User: The target is an archaeal YCII-related domain-containing protein, possibly just one domain of it.

Target sequence: MVKKLYFFCIIKPYRQDFITNPNIEENKIMSDHFNYLKGLLKQKKLYLAGPTLIPEDPTGIIILEAETEEEATKLLNEDPSIKSGMQKIVEFRPIRLSLTRNS

Starting minibinder, 85 residues: GELSPEKRRELERILEKMREIIEEYEREGRKNPELRKIFKKLMMYYFRKVMKFIKENGVEVDEDLRRLLRRFYRLLLEALFSDNQ

Co-folded model of the target and the binder:
Amino acid sequence: MVKKLYFFCIIKPYRQDFITNPNIEENKIMSDHFNYLKGLLKQKKLYLAGPTLIPEDPTGIIILEAETEEEATKLLNEDPSIKSGMQKIVEFRPIRLSLTRNS
Amino acid sequence: GELSPEKRRELERILEKMREIIEEYEREGRKNPELRKIFKKLMMYYFRKVMKFIKENGVEVDEDLRRLLRRFYRLLLEALFSDNQ
């Protein structure tokens, strides 16, 4: 019966201006991060992702789709920005998509 | 403490340019992928410039400056994450 689970994730950069003032290595990692998430979107493993709009507290919001928590944890930890330590996971919890525009 | 007149003028120049960039991006740059790439670089440059200025000179961020910074940041993030060609 339960075929997909959803996981609410919050990530934050290790330094405040990482997104807007990356060095060369950081810029590459952010590009890889973005491409990774686009790949997950195409695989139907990403429900949504986006940054918050508060420069004083840069924050990424991610909702993953997975069959198990173990899969979701793996998907999140394989993100190049997480794997490299340039972003940190600050929240990871299962959620239910009770109300969505097209549900 | 307070900004020298020269530093005050420098800050006002940076902020004026940022407002112009917002207007041009919203009017024309947002719609065109090639212009969006140019505006992305321009917005990143000026956001770094103003944030560095604020930090180095201890500028107090009042509500008007905060609103401008947040609006500019929102547009910069839009440009950064809307185009990946």
């Amino acid at each position: 019966m339960v075929k997909k689970l959803y996981f609410f994730c919050i990530i934050k950069p290790y330094r405040q201006d990482f997104i807007t003032n990356p060095n060369i290595e950081e810029n590459k990692i952010m590009s890889d991060h973005f491409n990774y998430l686009k790949g997950l979107l195409k695989q139907k493993k990403l429900y949504l992702a986006g940054p918050t709009l508060i420069p004083e507290d840069p924050t990424g919001i991610i909702i993953l789709e997975a069959e198990t928590e173990e899969e979701a944890t793996k998907l999140l930890n394989e993100d190049p920005s997480i794997k490299s330590g340039m972003q940190k996971i600050v929240e990871f919890r299962p959620i239910r998509l009770s109300l969505t525009r097209n549900s | 403490g307070e900004l020298s007149p020269e530093k005050r003028r420098e800050l006002e120049r940076i902020l004026e340019k940022m407002r112009e960039i917002i207007e041009e991006y919203e009017r024309e740059g947002r719609k065109n992928p090639e212009l969006r790439k140019i505006f992305k670089k321009l917005m990143m440059y000026y956001f770094r410039k103003v944030m560095k200025f604020i930090k180095e000179n201890g500028v107090e961020v009042d509500e008007d400056l905060r609103r401008l910074l947040r609006r500019f940041y929102r547009l910069l993030l839009e440009a950064l994450f809307s185009d990946n060609q």

What is the site like?

Model: It spans the target's helical residues Ile19, Thr20, Met30, Ser31 and Phe34, Pro51 on a strand, and a loop carrying Leu53, Ile54, Pro55 and Glu56. The binder faces it with helices 2 and 3. All structures and outcomes here are computed predictions rather than measurements, and real binding may differ.

User: What does the first step, R70L, do to the binder?

Model: Predicted affinity falls. Arg70, on helix 3, rests against the target's Pro55 and forms a salt bridge with its Glu56. Leucine cannot pair with that charge, which may explain the loss, though the variant cannot be placed reliably. The starting design remains the baseline.

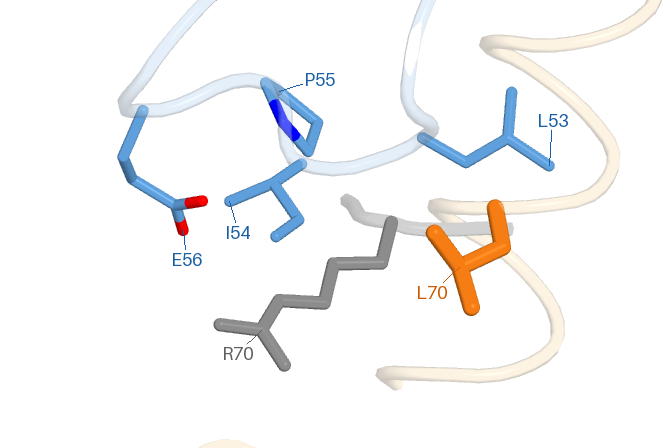
R70L near target Leu53, Pro55 and Glu56, with the old side chain gray, the new one orange and target residues blue. The close-ups each come from a single predicted structure, whose polar contacts are dashed; the description keeps to bonds found in a majority of the models.

User: And L77T?

Model: Predicted binding is reduced, so Leu77 stays. This helix 3 residue touches the target's Pro51. Threonine's contacts are uncertain, but a shorter, polar side chain probably covers the proline ring less well.

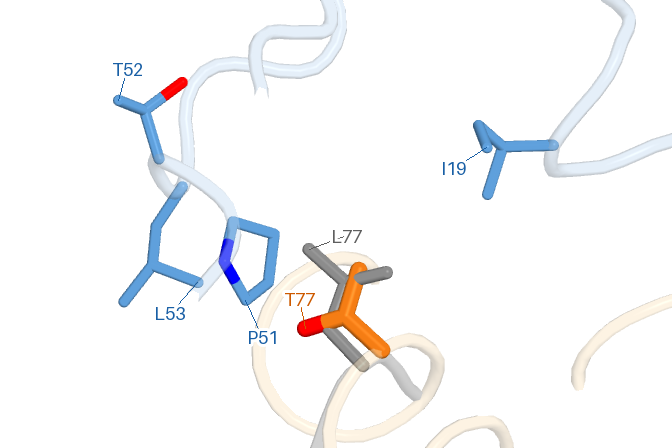
L77T beside target Ile19, Pro51 and Leu53.

User: What about R66H, F81L and N84I together?

Model: Predicted affinity falls, and the baseline holds. On helix 3, Arg66 pairs with target Glu56 and Phe81 lies against target Phe34 and Pro51; Asn84, in the following loop, also meets Phe34. No dependable arrangement emerges for the variant, and no single mutation can be blamed.

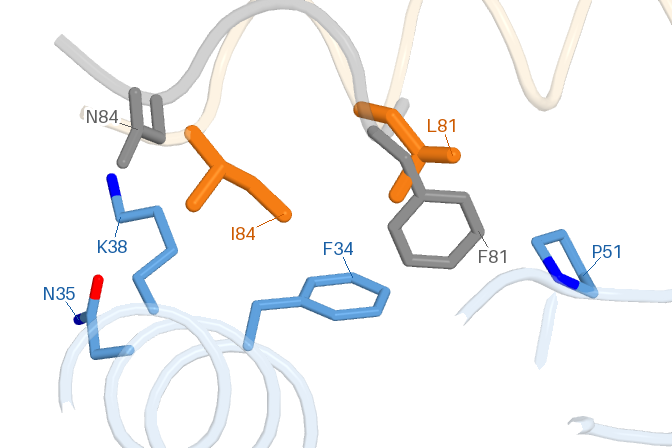
N84I and F81L near target Phe34, Asn35 and Pro51.

User: How do F47N, Y73E and F81M fare?

Model: They reduce predicted binding and are dropped. Phe47, on helix 2, contacts target Thr20 and Pro55, while Tyr73, on helix 3, reaches both plus Leu53 and Ile54. Removing these rings and Phe81's plausibly costs nonpolar contact, although the new geometry is unresolved.

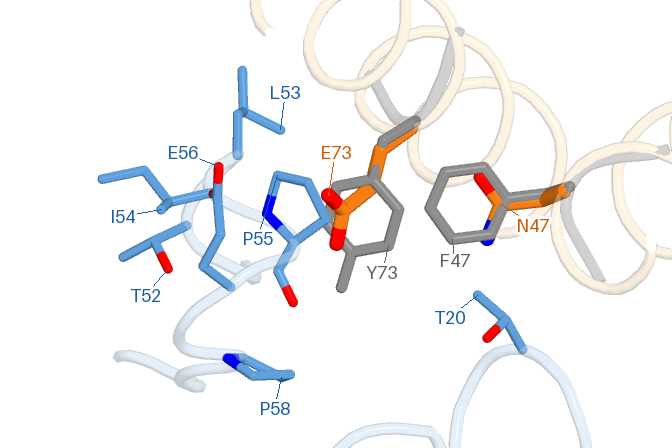
Y73E and F47N, overlaid on the earlier design's pose, near target Thr20, Leu53 and Pro55.

User: What happens with M44Q?

Model: Predicted affinity rises, making this the baseline. Met44, on helix 2, leans on target Thr20. Glutamine keeps that contact, and its amide adds a hydrogen bond to the backbone of target Ile19, a likely source of the gain. Elsewhere, binder Leu80 gains contact with Ile19, while binder Arg48 loses its hydrogen bond to target Asn21. Binder Tyr73 and Leu76 part from target Ile54 and Thr20, respectively.

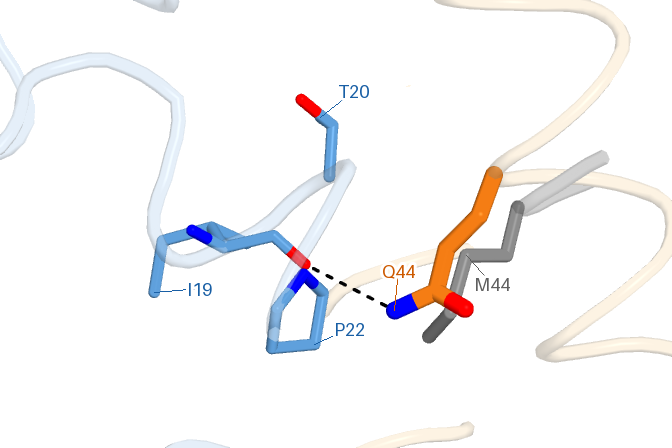
M44Q beside target Ile19, Thr20 and Pro22.

User: And Q44F, R70E and N84H?

Model: Predicted affinity falls sharply, so none is kept. Phenylalanine cannot reproduce Gln44's hydrogen bond. Arg70 now only grazes target Leu53, but glutamate there might be repelled by target Glu56, and histidine replaces Asn84 against target Phe34. Without a trustworthy pose, the cause stays open.

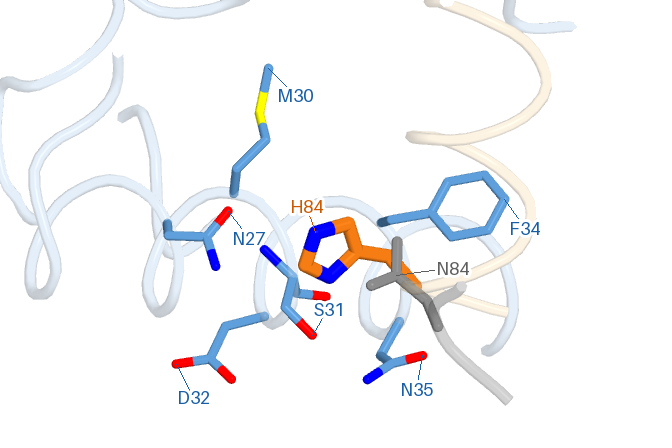
N84H, overlaid on the earlier design's pose, near target Met30, Ser31 and Phe34.

User: What comes of Q44Y, Y73W and R74I?

Model: Predicted binding is greatly reduced, and the baseline stands. Gln44's amide disappears, as does Arg74, which lies against target Leu53 from helix 3. Tryptophan may be too bulky where Tyr73 meets target Ile19, Leu53 and Pro55, but its placement is unclear.

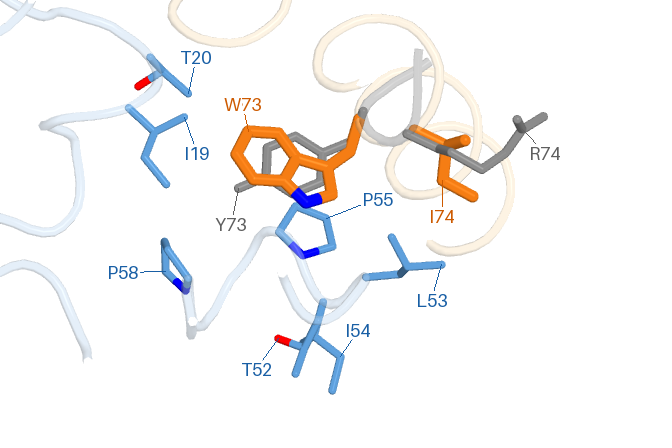
Y73W and R74I near target Ile19, Leu53 and Pro55.

User: What about Q44L, F47H and R48P?

Model: Predicted affinity falls, and the set is discarded. All three baseline residues touch target Thr20 from helix 2; Arg48 also hydrogen-bonds to its backbone and contacts target Asn21. The variant has no clear docking position. It removes hydrogen-bonding side chains at 44 and 48, and proline may distort the helix.

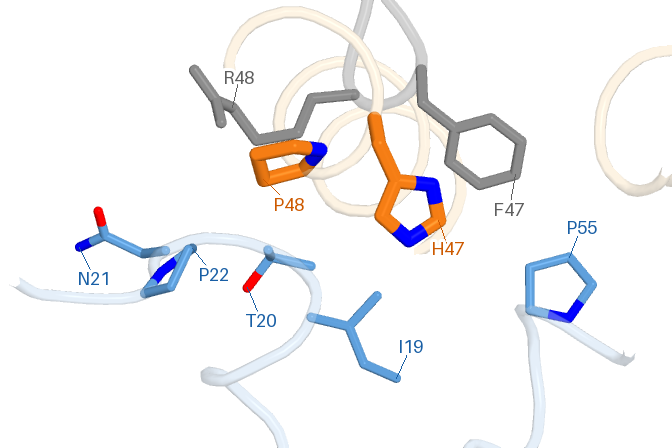
R48P and F47H near target Thr20, Asn21 and Pro55.

User: And R70Q alone?

Model: Predicted binding is essentially unchanged, so the baseline keeps Arg70. Arginine only brushes target Leu53, and glutamine makes no lasting contact. With the original salt bridge already absent, the positive charge seems dispensable.

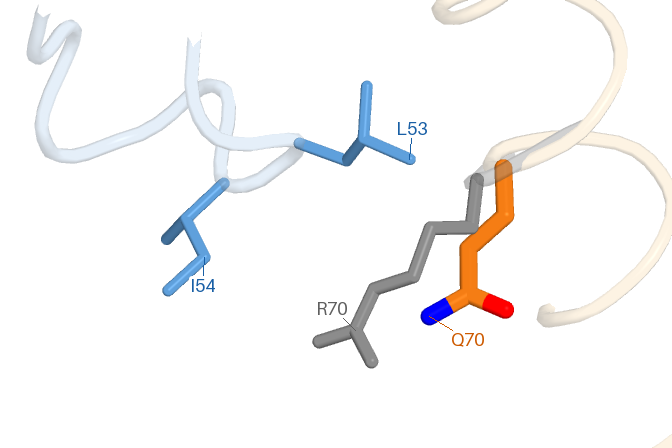
R70Q beside target Leu53 and Ile54.

User: How about M51Y, R70S and F81L?

Model: This step reduces predicted binding and is not carried forward. Met51, on helix 2, skims target Glu56, Arg70 is similarly peripheral, and Phe81 meets target Phe34. Crowding at 51 or altered packing at 81 could contribute, but the modelled complex is too uncertain to tell.

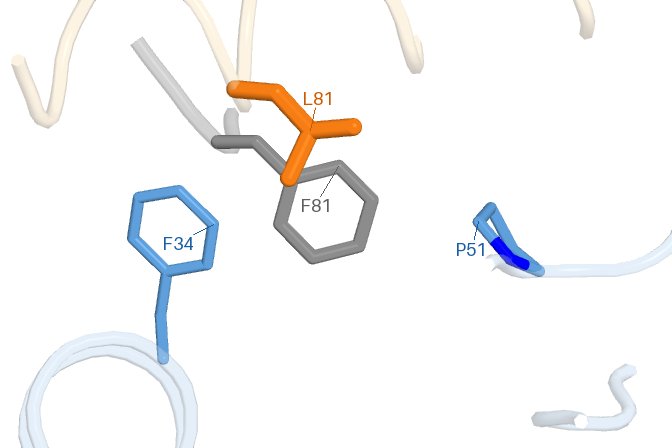
F81L beside target Phe34 and Pro51.

User: What do K17E and F47L do?

Model: Predicted affinity rises substantially, and both enter the baseline. Leu47 keeps phenylalanine's contacts with target Thr20 and Pro55. Binder Met51 now reaches Pro55 too, and binder Tyr73 regains target Ile54, so the smaller leucine may let its neighbors settle closer. Position 17, on helix 1, has no stable target contact in either form, yet this step cannot separate the two effects.

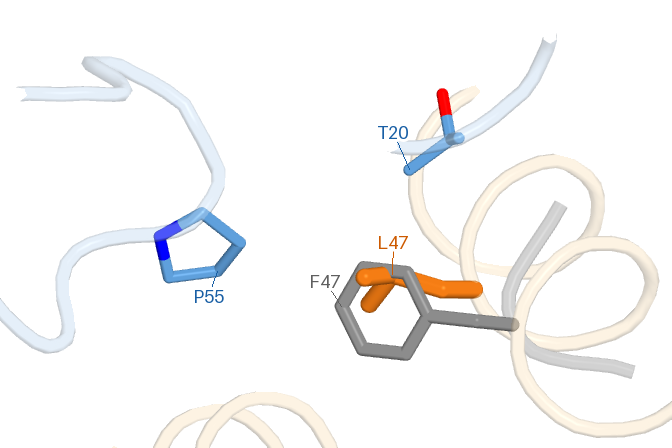
F47L beside target Thr20 and Pro55.

User: And R48L, L69V and F81I?

Model: Predicted affinity falls steeply, leaving the baseline alone. Leucine cannot supply Arg48's hydrogen bond to target Thr20. On helix 3, Leu69 hardly reaches target Pro55, whereas Phe81 covers target Phe34 and Pro51. The lost bond is one suspect, though the new contacts cannot be established.

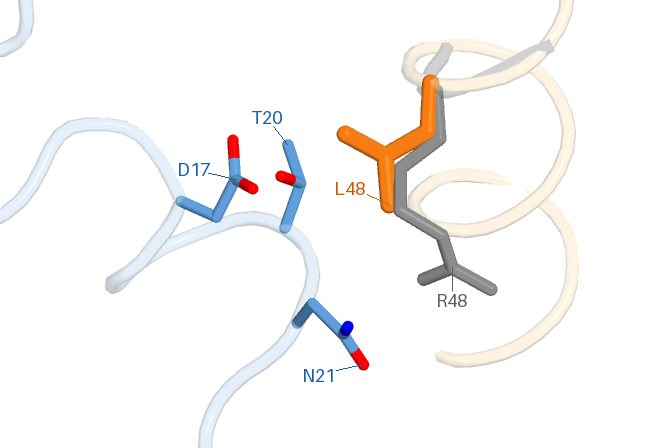
R48L, overlaid on the earlier design's pose, near target Asp17, Thr20 and Asn21.

User: What follows from R48S, Y73L and F81A?

Model: Predicted binding is much reduced, so these are dropped. Each side chain shrinks, probably weakening contact with the target's Thr20, its Leu53 to Pro55 stretch and its Phe34, respectively. The prediction settles on no convincing complex.

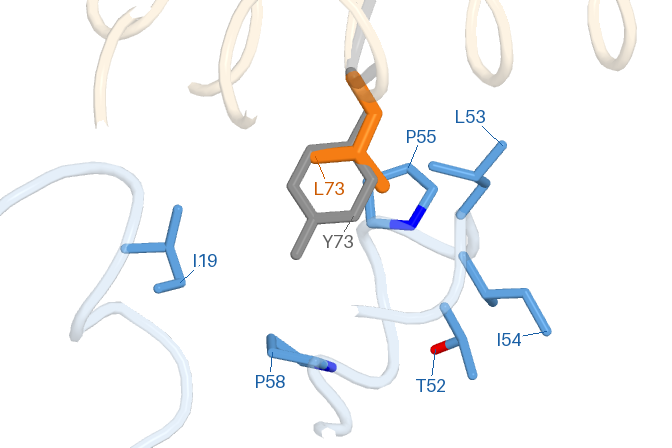
Y73L, overlaid on the earlier design's pose, near target Leu53, Ile54 and Pro55.

User: What about R70L, L77G and D83G?

Model: There is a large fall in predicted affinity, and the baseline stays. Arg70 currently touches target Leu53, Leu77 covers target Pro51, and Asp83 has no consistent target partner. Two glycines could loosen helix 3 while uncovering Pro51, though where this variant sits is unknown.

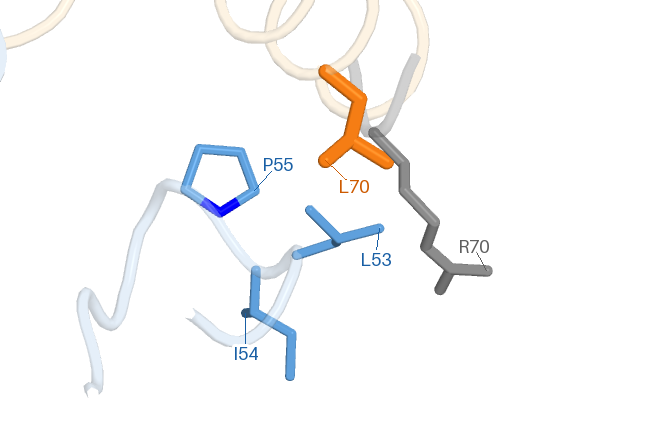
R70L beside target Leu53, Ile54 and Pro55.

User: And S4P, M51L and R70Q?

Model: Predicted binding is improved, and all three join the baseline. Like their predecessors, Leu51 contacts target Pro55 and Glu56, and Gln70 contacts target Leu53. Position 4, in a loop, stays out of the interface. Binder Arg66 regains its salt bridge to Glu56, and binder Asn84 its contact with target Phe34, suggesting a subtle repositioning that cannot be credited to one mutation.

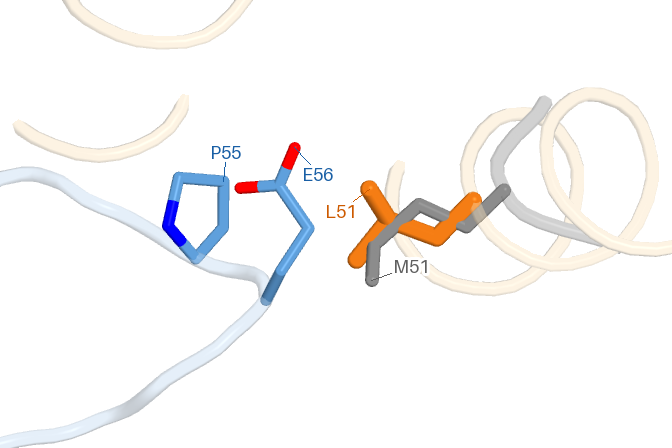
M51L beside target Pro55 and Glu56.

User: How do L42K, F53I and F81E fare?

Model: Predicted affinity rises, and this becomes the baseline. Binder positions 42 and 53, on helix 2, make no persistent target contact before or after. Phe81 touches target Met30 and Phe34, whereas Glu81 keeps only Phe34. The contacts do not explain the gain.

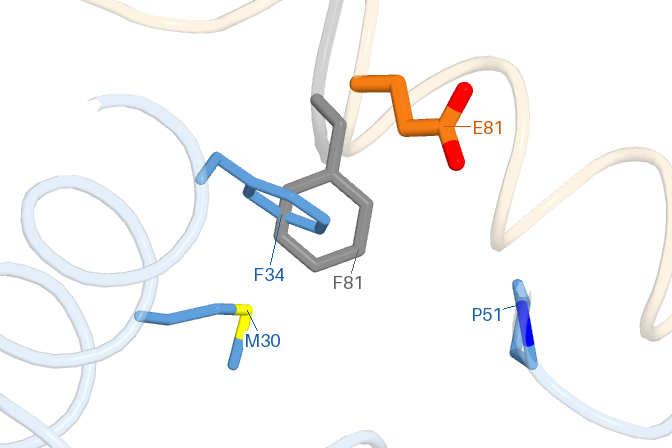
F81E near target Met30, Phe34 and Pro51.

User: And Y73R?

Model: Predicted affinity falls sharply, so Tyr73 stays. Its ring lies across target Leu53, Ile54 and Pro55. Flexible, charged arginine probably suits that nonpolar surface poorly, and the variant finds no reliable fit.

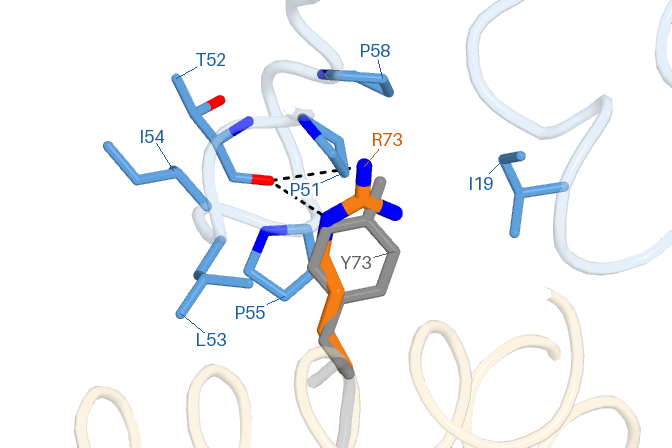
Y73R near target Leu53, Ile54 and Pro55.

User: Which design is best overall?

Model: The baseline carrying S4P, K17E, L42K, M44Q, F47L, M51L, F53I, R70Q and F81E. Its predicted binding is greatly improved over the start, and its interface is modelled with confidence.

Final sequence: GELPPEKRRELERILEEMREIIEEYEREGRKNPELRKIFKKKMQYYLRKVLKIIKENGVEVDEDLRRLLQRFYRLLLEALESDNQ

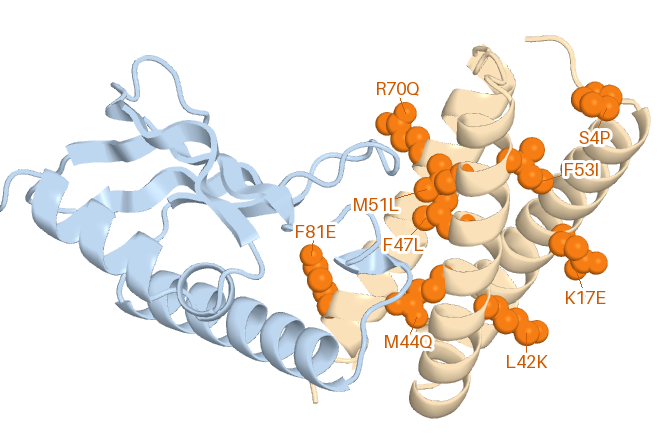
The final complex, with the target pale blue, the binder pale orange and side chains that differ from the start as orange spheres.

User: What does this target want from a binder?

Model: The predictions favor a nonpolar center edged by hydrogen bonds. Single mutations give the clearest support to binder Tyr73 across the target's Leu53 to Pro55, Leu77 on its Pro51, and Gln44 bonding to its Ile19 backbone.

Combined mutations suggest, less firmly, leucines at binder positions 47 and 51 around target Pro55, Arg48 for the target's Thr20 backbone, and Arg66 opposite its Glu56. In the final model, binder Gln70 and Arg74 also contact target Leu53, while binder Leu80 and Glu81 meet target Met30 and Phe34, and binder Asn84 hydrogen-bonds to target Ser31. In that setting, position 70 need not be charged, nor 81 aromatic.

The predictions disfavor arginine at 73, threonine at 77, and leucine at 70 where it replaces a salt bridge. They also disfavor combinations that remove the hydrogen-bonding side chains at 44 or 48, or put proline or glycine into the contacting helices.